Biochemist: A glutamate juts from a helix of Pseudoroseomonas glutathione peroxidase, beside a hydrophobic patch. That enzyme is our target, and the binder is a nanobody.

The target reads: MSTDTPPDRLSSNPKSPHYDAAAIERGVGVRFKGVEKNNVDEYCVSEGWVRLTLGNSVDRKGNPMTMKLQGTVEPYFRDAG

The starting nanobody reads: QVQLVETGGGLVQAGGSLRLSCATSGFTFNFNRQGWYRQAPGKERELVASISPGGSPEYADSVKGRFTISRDNAKNTISLEMNSLKPDDTAVYYCNIRYGRRPSGENWGQGTQVTVSS

Here is the predicted structure of the unmutated complex.
């Protein structure tokens, strides 16, 4: 049984209540539907989604444009490898 | 497959400036700390600067005040703006993921050569 997994929900935004600096310092990888995703800014395993950043686009407040996708989320710590 | 591609190196006179860029793929950029490293001939590779996903930088003492690391979380890139360059800054510069206190050992790119002439 693995006791060393990232949080159920994690945000890369330091202002989010789901930001976890200690987890991020270890490095967190995210597989979505079995494939490593490089543009994830937030995920939730129990609700089954990832939020992806959309490259060069920003909204009217200057925040990066994002898209939320439903599917199986598998986070893992990268420092174990 | 993690990929790290460094660009922006070149030949510059002492006192000059360069801006390095690192395009990344194959890992979750926004959940990982990144760093710039350099290796001069006959020397060990050394950390130059690192930056957290939240934007908090760290610098080696030898470059503080002259170099600025930045990241663009939307484009999955990091940059190193190098000012007041000295001949001692001559090296191949690499970007890499940093896990705690160490770089990823298996993901080094080809690097970009910076040569500073006197």
């Amino acid at each position: 049984m693995s006791t060393d997994t990232p949080p159920d929900r994690l945000s890369s935004n330091p202002k989010s209540p789901h930001y976890d600096a200690a987890a991020i310092e270890r490095g967190v990888g995210v597989r979505f539907k079995g494939v490593e995703k490089n543009n994830v800014d937030e995920y939730c395993v129990s609700e089954g989604w990832v939020r992806l950043t959309l490259g060069n686009s920003v909204d009217r407040k200057g925040n990066p444009m994002t898209m939320k996708l439903q599917g199986t989320v598998e986070p893992y710590f990268r420092d174990a490898g | 497959q993690v990929q790290l591609v460094e660009t922006g190196g070149g030949l510059v006179q002492a006192g000059g400036s360069l801006r390095l860029s690192c395009a990344t793929s194959g890992f979750t950029f926004n959940f990982n700390r990144q760093g710039w490293y350099r290796q001069a001939p006959g020397k060990e590779r050394e950390l130059v600067a690192s930056i957290s996903p939240g934007g908090s930088p760290e610098y080696a003492d030898s470059v503080k005040g002259r170099f600025t690391i930045s990241r663009d979380n939307a484009k999955n890139t990091i940059s190193l703006e190098m000012n007041s360059l000295k001949p001692d800054d001559t090296a191949v510069y690499y970007c890499n993921i940093r896990y705690g206190r160490r770089p990823s050992g298996e993901n080094w790119g080809q690097g970009t050569q910076v040569t500073v002439s006197s």

How do they meet?

Structural biologist: Every structure and binding change here is computed, not measured. Numbering runs sequentially along each chain, without an antibody scheme. That glutamate, target E25, forms a salt bridge with binder R33. Binder F31, in CDR1, sits among target L10, I24, V28, V30, V40 and Y43.

Biochemist: Consider G26S and Y99E in the binder. Do they raise, lower or preserve binding?

Structural biologist: G26 grazes target E36 and N38; Y99 rests against target G27, R78 and D79, hydrogen-bonding to R78. The pair lowers predicted binding, with no reliable placement. Glutamate may be unwelcome beside D79, but the changes aren't separated. The start remains the working design.

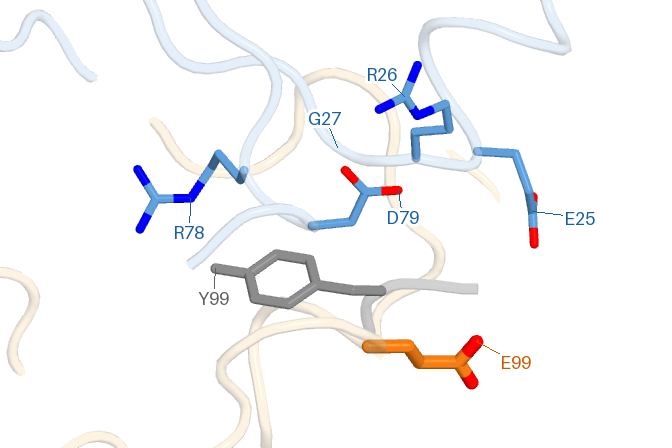
Y99E overlaid on the earlier pose near target R78 and D79, with the old side chain gray, the new orange and target residues blue. In every panel, a dashed line is a polar contact in that particular model; the text follows the consensus of the predictions, so the two can differ.

Biochemist: Are T28D, S52R, P53K and S56P expected to increase affinity?

Structural biologist: T28 hydrogen-bonds to target E36 and the V30 and K37 backbones, P53 touches target I24, and neither serine has a steady partner. Yes, an increase is expected, and this becomes the working design.

R52 now forms a salt bridge with target E25, hydrogen-bonds to Y19 and lies against A21 and I24. K53 bonds with target S12, Y19 and D41. D28 pairs with target R78, though near acidic E36, while P56 stays free. The new charge pairs plausibly outweigh the hydrogen bonds lost by binder F29 and N32.

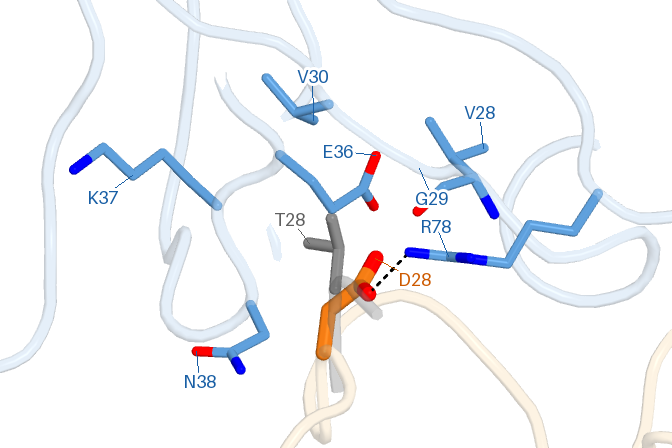
T28D near target V30, E36, K37 and R78.

Biochemist: Is the interaction likely to be reinforced by F29Y and G54V?

Structural biologist: F29 now has no lasting contact, and G54 brushes target P14 and Y19. No, it is predicted to be badly undermined. No dependable pose emerges; valine might crowd a turn that suits glycine.

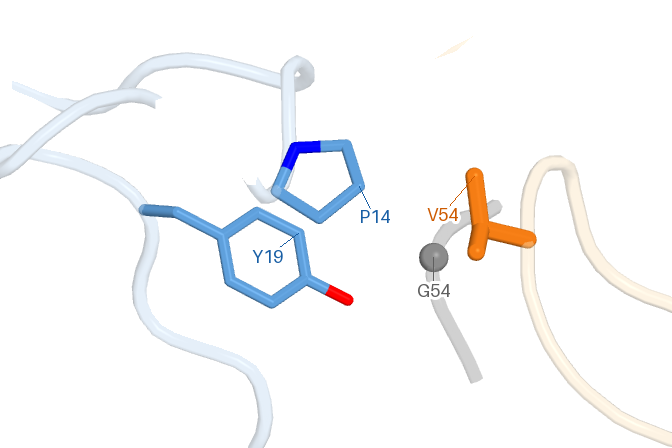
G54V beside target P14 and Y19.

Biochemist: Classify F27Q, F31N, R33V and Y99D: enhancing, neutral or detrimental?

Structural biologist: F27 skims target N38, F31 fills the hydrophobic patch, R33 pairs with target E25, and Y99 leans on target R78 and D79. Strongly detrimental, by prediction. The pose is uncertain, but a polar residue in the patch and a missing positive charge could both cost.

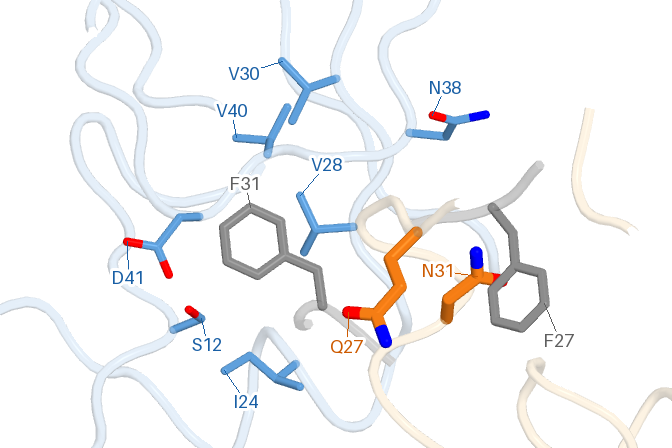
F31N and F27Q overlaid on the earlier pose, with target V28, V30, N38 and V40.

Biochemist: Take F27L, F31I, R33Y and G100K. Does binding rise, fall or hold?

Structural biologist: The first three start with those same contacts, and G100 bonds backbone to backbone with target E25. Predicted binding falls sharply, without a trustworthy arrangement. Isoleucine is hydrophobic but may not fill the ring's space, though any of these changes could be responsible.

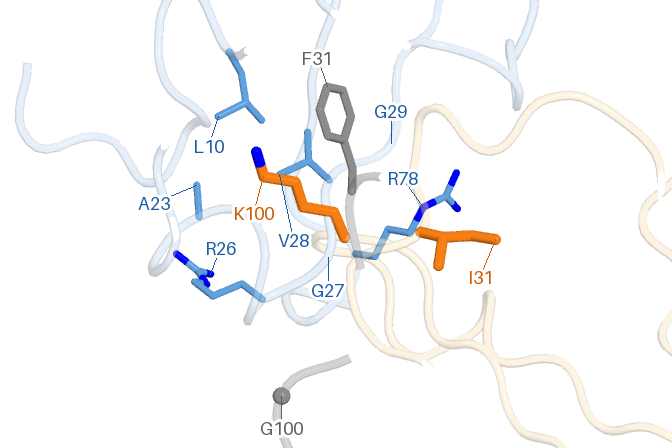
F31I and G100K overlaid on the earlier pose, with target L10, R26 and V28.

Biochemist: Should we expect higher affinity from G26S, N30S, F31Y and Y99P?

Structural biologist: G26 grazes target N38, and N30 touches target S12 and bonds to the V40 backbone. F31 occupies the patch; Y99 meets target R78 and D79. No, a large decrease is expected. With the pose unresolved, I can only suspect a buried hydroxyl or a proline-distorted CDR3.

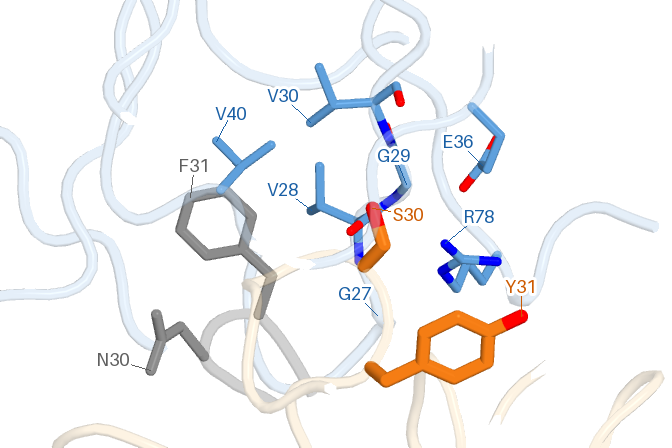
F31Y and N30S overlaid on the earlier pose, with target V28, V30 and V40.

Biochemist: Are R52S, K53G, P56S and E58K likely to strengthen the interaction?

Structural biologist: R52 holds the target helix and K53 reaches target S12, Y19 and D41; P56 and E58 lack steady partners. No, it is predicted to weaken greatly. No convincing complex forms, plausibly because both basic side chains are gone from their acidic partners.

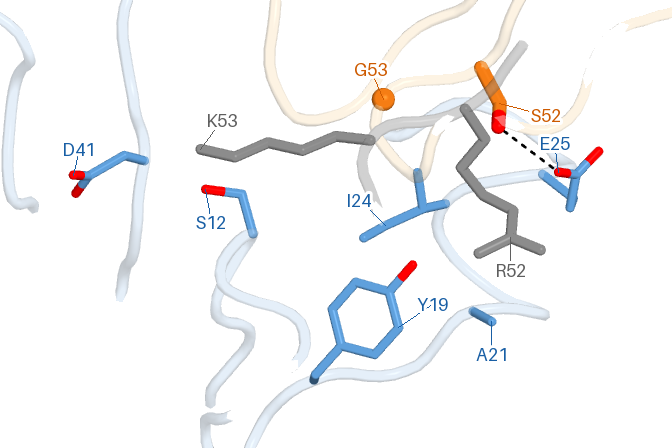
R52S and K53G with target S12, Y19, E25 and D41.

Biochemist: How would you classify F31Y with K53P?

Structural biologist: F31 sits in the patch, and K53 has those same polar links. Strongly detrimental in the model, with no settled placement. Proline cannot make lysine's salt bridge, but the starting design accommodates it, which casts suspicion on tyrosine's hydroxyl.

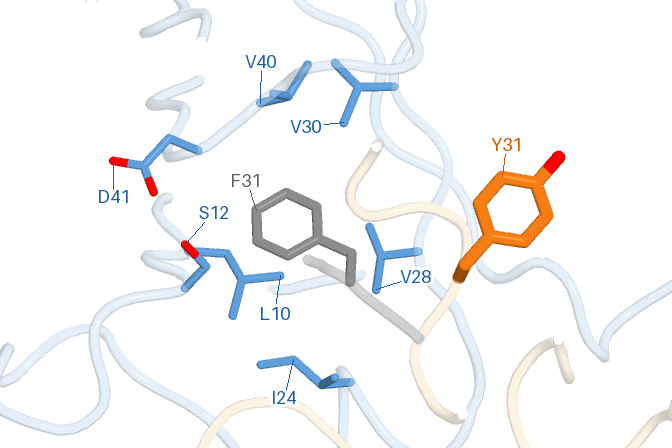
F31Y overlaid on the earlier pose, among target L10, I24, V28, V30 and V40.

Biochemist: Consider G26H, F31A, R52K and G100Y. Which way does binding go?

Structural biologist: G26 lies by target N38, F31 in the patch, and both R52 and G100 engage target E25. Predicted binding drops steeply. New contacts can't be assigned, but alanine probably leaves a cavity, and lysine lacks arginine's broad hydrogen-bonding head.

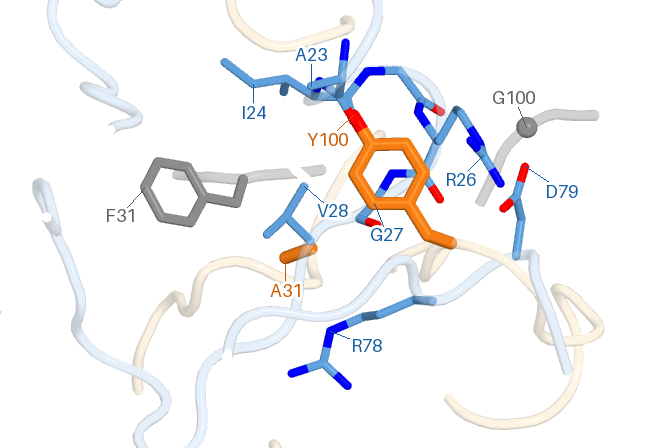
F31A and G100Y overlaid on the earlier pose, with target I24, E25 and V28.

Biochemist: Is an affinity gain expected from N32T and R98D?

Structural biologist: N32 only brushes target I24 and G27, as R98 does target E25. Yes, a gain is expected, and both changes enter the working design. Their own contacts stay faint. Binder Y99 gains target R26, while the K53 salt bridge and G100 backbone bond disappear. The contacts don't readily explain this gain.

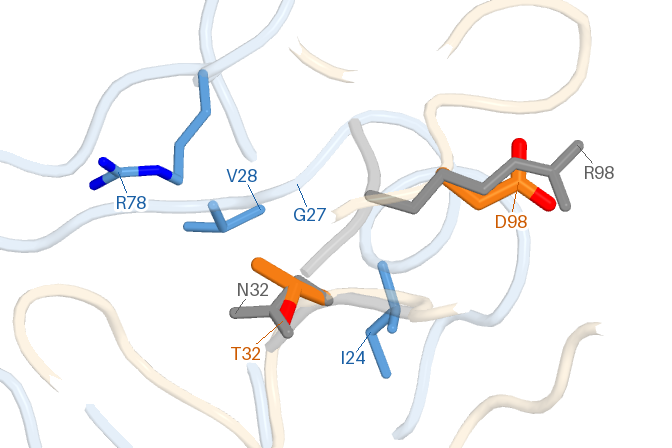
N32T and R98D with target I24, G27, V28 and R78.

Biochemist: Would F27Y, T32I, R52Y and I97P reinforce the interaction?

Structural biologist: F27, T32 and I97 all skim target R78, while R52 grips the helix. No, the model has it severely undermined. Y52 finds no stable partner, and binder D28 loses target N38 and V40. Losing arginine's network probably hurts, and proline may disturb the base of CDR3.

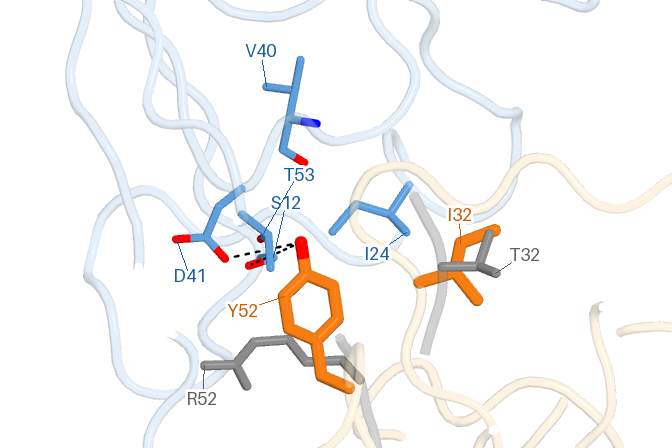
R52Y and T32I, with the old binder overlaid on the new pose, near target S12, I24 and D41.

Biochemist: Enhancing, neutral or detrimental: Q34M, E58K, Y99T and G105S?

Structural biologist: Only Y99 has steady contacts, with target R26, R78 and D79. Enhancing, by prediction, so this mutant becomes the working design. T99 keeps R26 and D79, and the others remain unengaged. Binder N30 gains target D41 and a V40 backbone bond, and F31 adds target S11. CDR1 may seat better, though no single change can take credit.

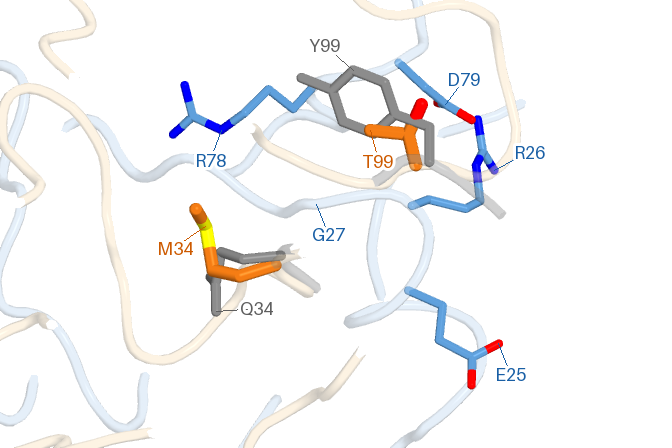
Y99T and Q34M with target R26, R78 and D79.

Biochemist: Do D28T, T32N, R52T and K53G raise, lower or preserve binding?

Structural biologist: D28 by now lies against target N38 and V40, bonding to the latter's backbone. T32 grazes target I24 and R78, R52 holds the helix, and K53 bonds to target S12 and Y19. They lower predicted binding greatly. T28 and N32 recover their original bonds to the target backbone, but T52 hardly reaches Y19 and E25, and G53 has no partner. CDR1 apparently cannot compensate for CDR2.

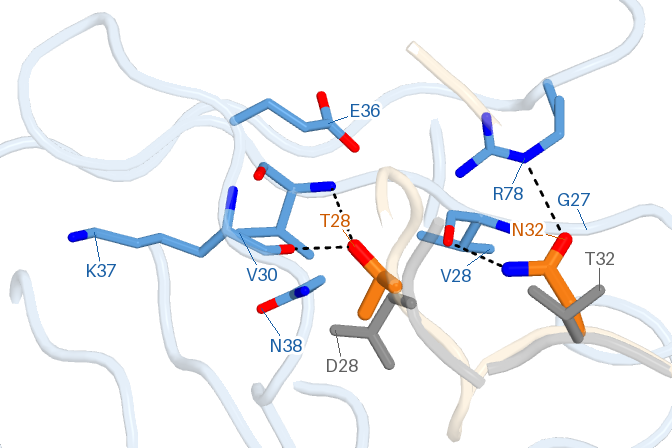
D28T and T32N with target V28, V30, K37 and R78.

Biochemist: Are D28G and K58Y expected to increase affinity?

Structural biologist: D28 holds target N38 and V40, while K58 is free. No, a large decrease is expected. G28 retains only glancing contacts, binder N30 loses target D41, and Y58 stays unengaged. Losing aspartate is the likelier cause, perhaps because glycine loosens the loop.

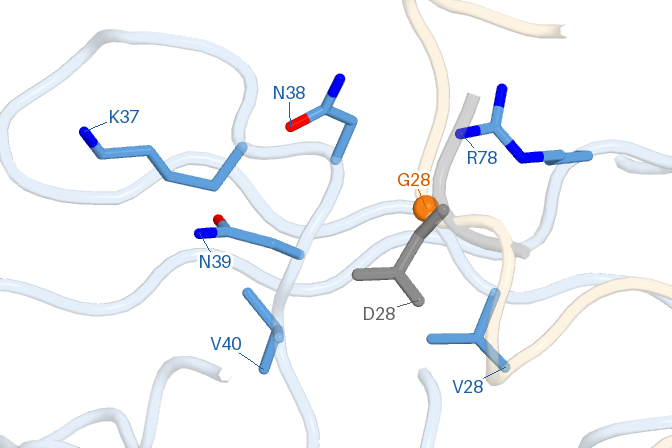
D28G beside target N38, V40 and R78.

Biochemist: Is reinforcement likely from G26N and N30D?

Structural biologist: G26 brushes target N38; N30 touches target S12 and D41 and bonds to the V40 backbone. No, predicted binding is much weaker. N26 adds nothing, D30 keeps only S12, and binder D28 loses its packing against V40. Aspartate lacks asparagine's hydrogen-bond donor and may be repelled by D41.

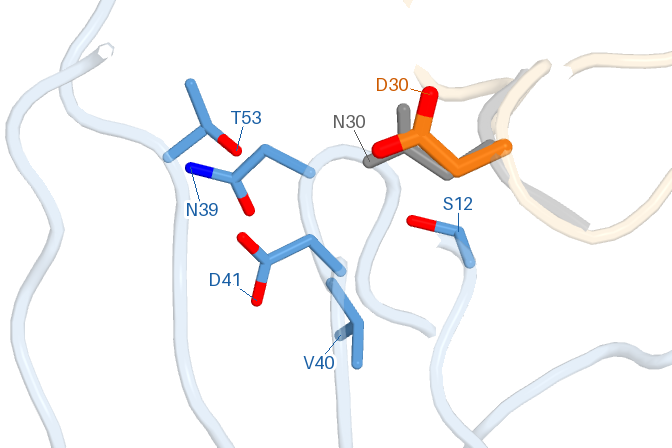
N30D with target S12, V40 and D41.

Biochemist: How do you classify F27N with T32F?

Structural biologist: F27 lightly touches target N38 and R78, and T32 target I24 and R78. Detrimental, by prediction. N27 hydrogen-bonds to N38, and F32 lies against target G27, V28 and R78, but binder D28 leaves target V40 for N39 and the N38 backbone. The added contacts may pull the loop from a better position.

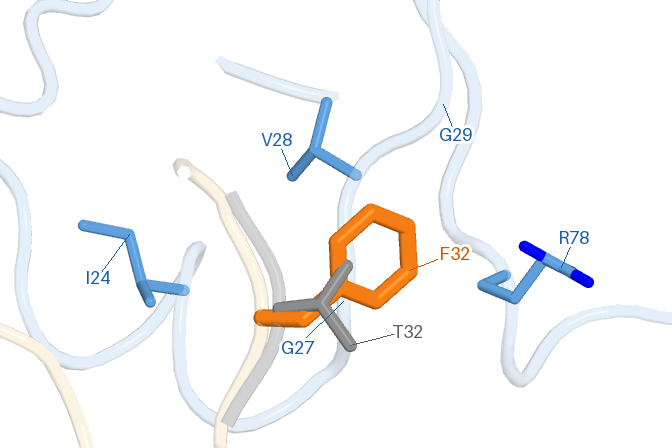
T32F with target G27, V28 and R78.

Biochemist: Which design comes out best overall?

Structural biologist: The working design carrying T28D, N32T, Q34M, S52R, P53K, S56P, E58K, R98D, Y99T and G105S. It is predicted to bind far better than the start, with a confidently modelled interface.

Its sequence is: QVQLVETGGGLVQAGGSLRLSCATSGFDFNFTRMGWYRQAPGKERELVASIRKGGPPKYADSVKGRFTISRDNAKNTISLEMNSLKPDDTAVYYCNIDTGRRPSSENWGQGTQVTVSS

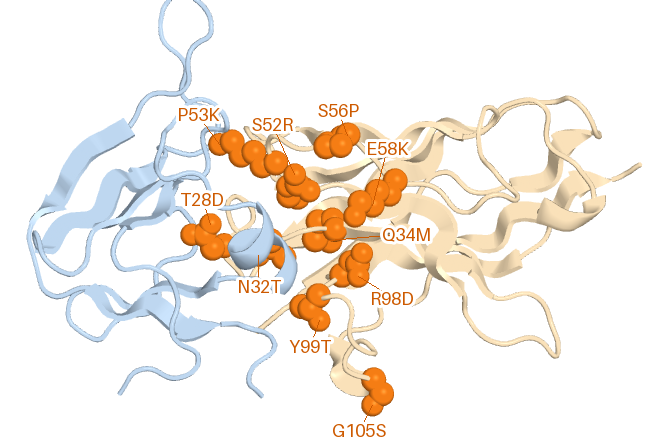
The whole final complex, with the target pale blue, the binder pale orange and side chains that differ from the start as orange spheres.

Biochemist: So what does this target want from a binder?

Structural biologist: The predictions favor phenylalanine at binder position 31, filling the hydrophobic patch while its backbone bonds to target V28. They favor arginines at 33 and 52 around target E25, and lysine at 53 reaching target S12 and Y19. Aspartate at 28 and neutral asparagine at 30 hold the target's V40 backbone. In CDR3, threonine suffices at 99, and R101 pairs with target D79.

They argue against replacing binder F31, stripping the long basic side chains from CDR2, or placing glycine at 28 or an acid at 30 or 99. Every mutant combines changes, so these preferences remain inferences. Above all, avoid buying new contacts by displacing the ones at the patch, the helix and target V40.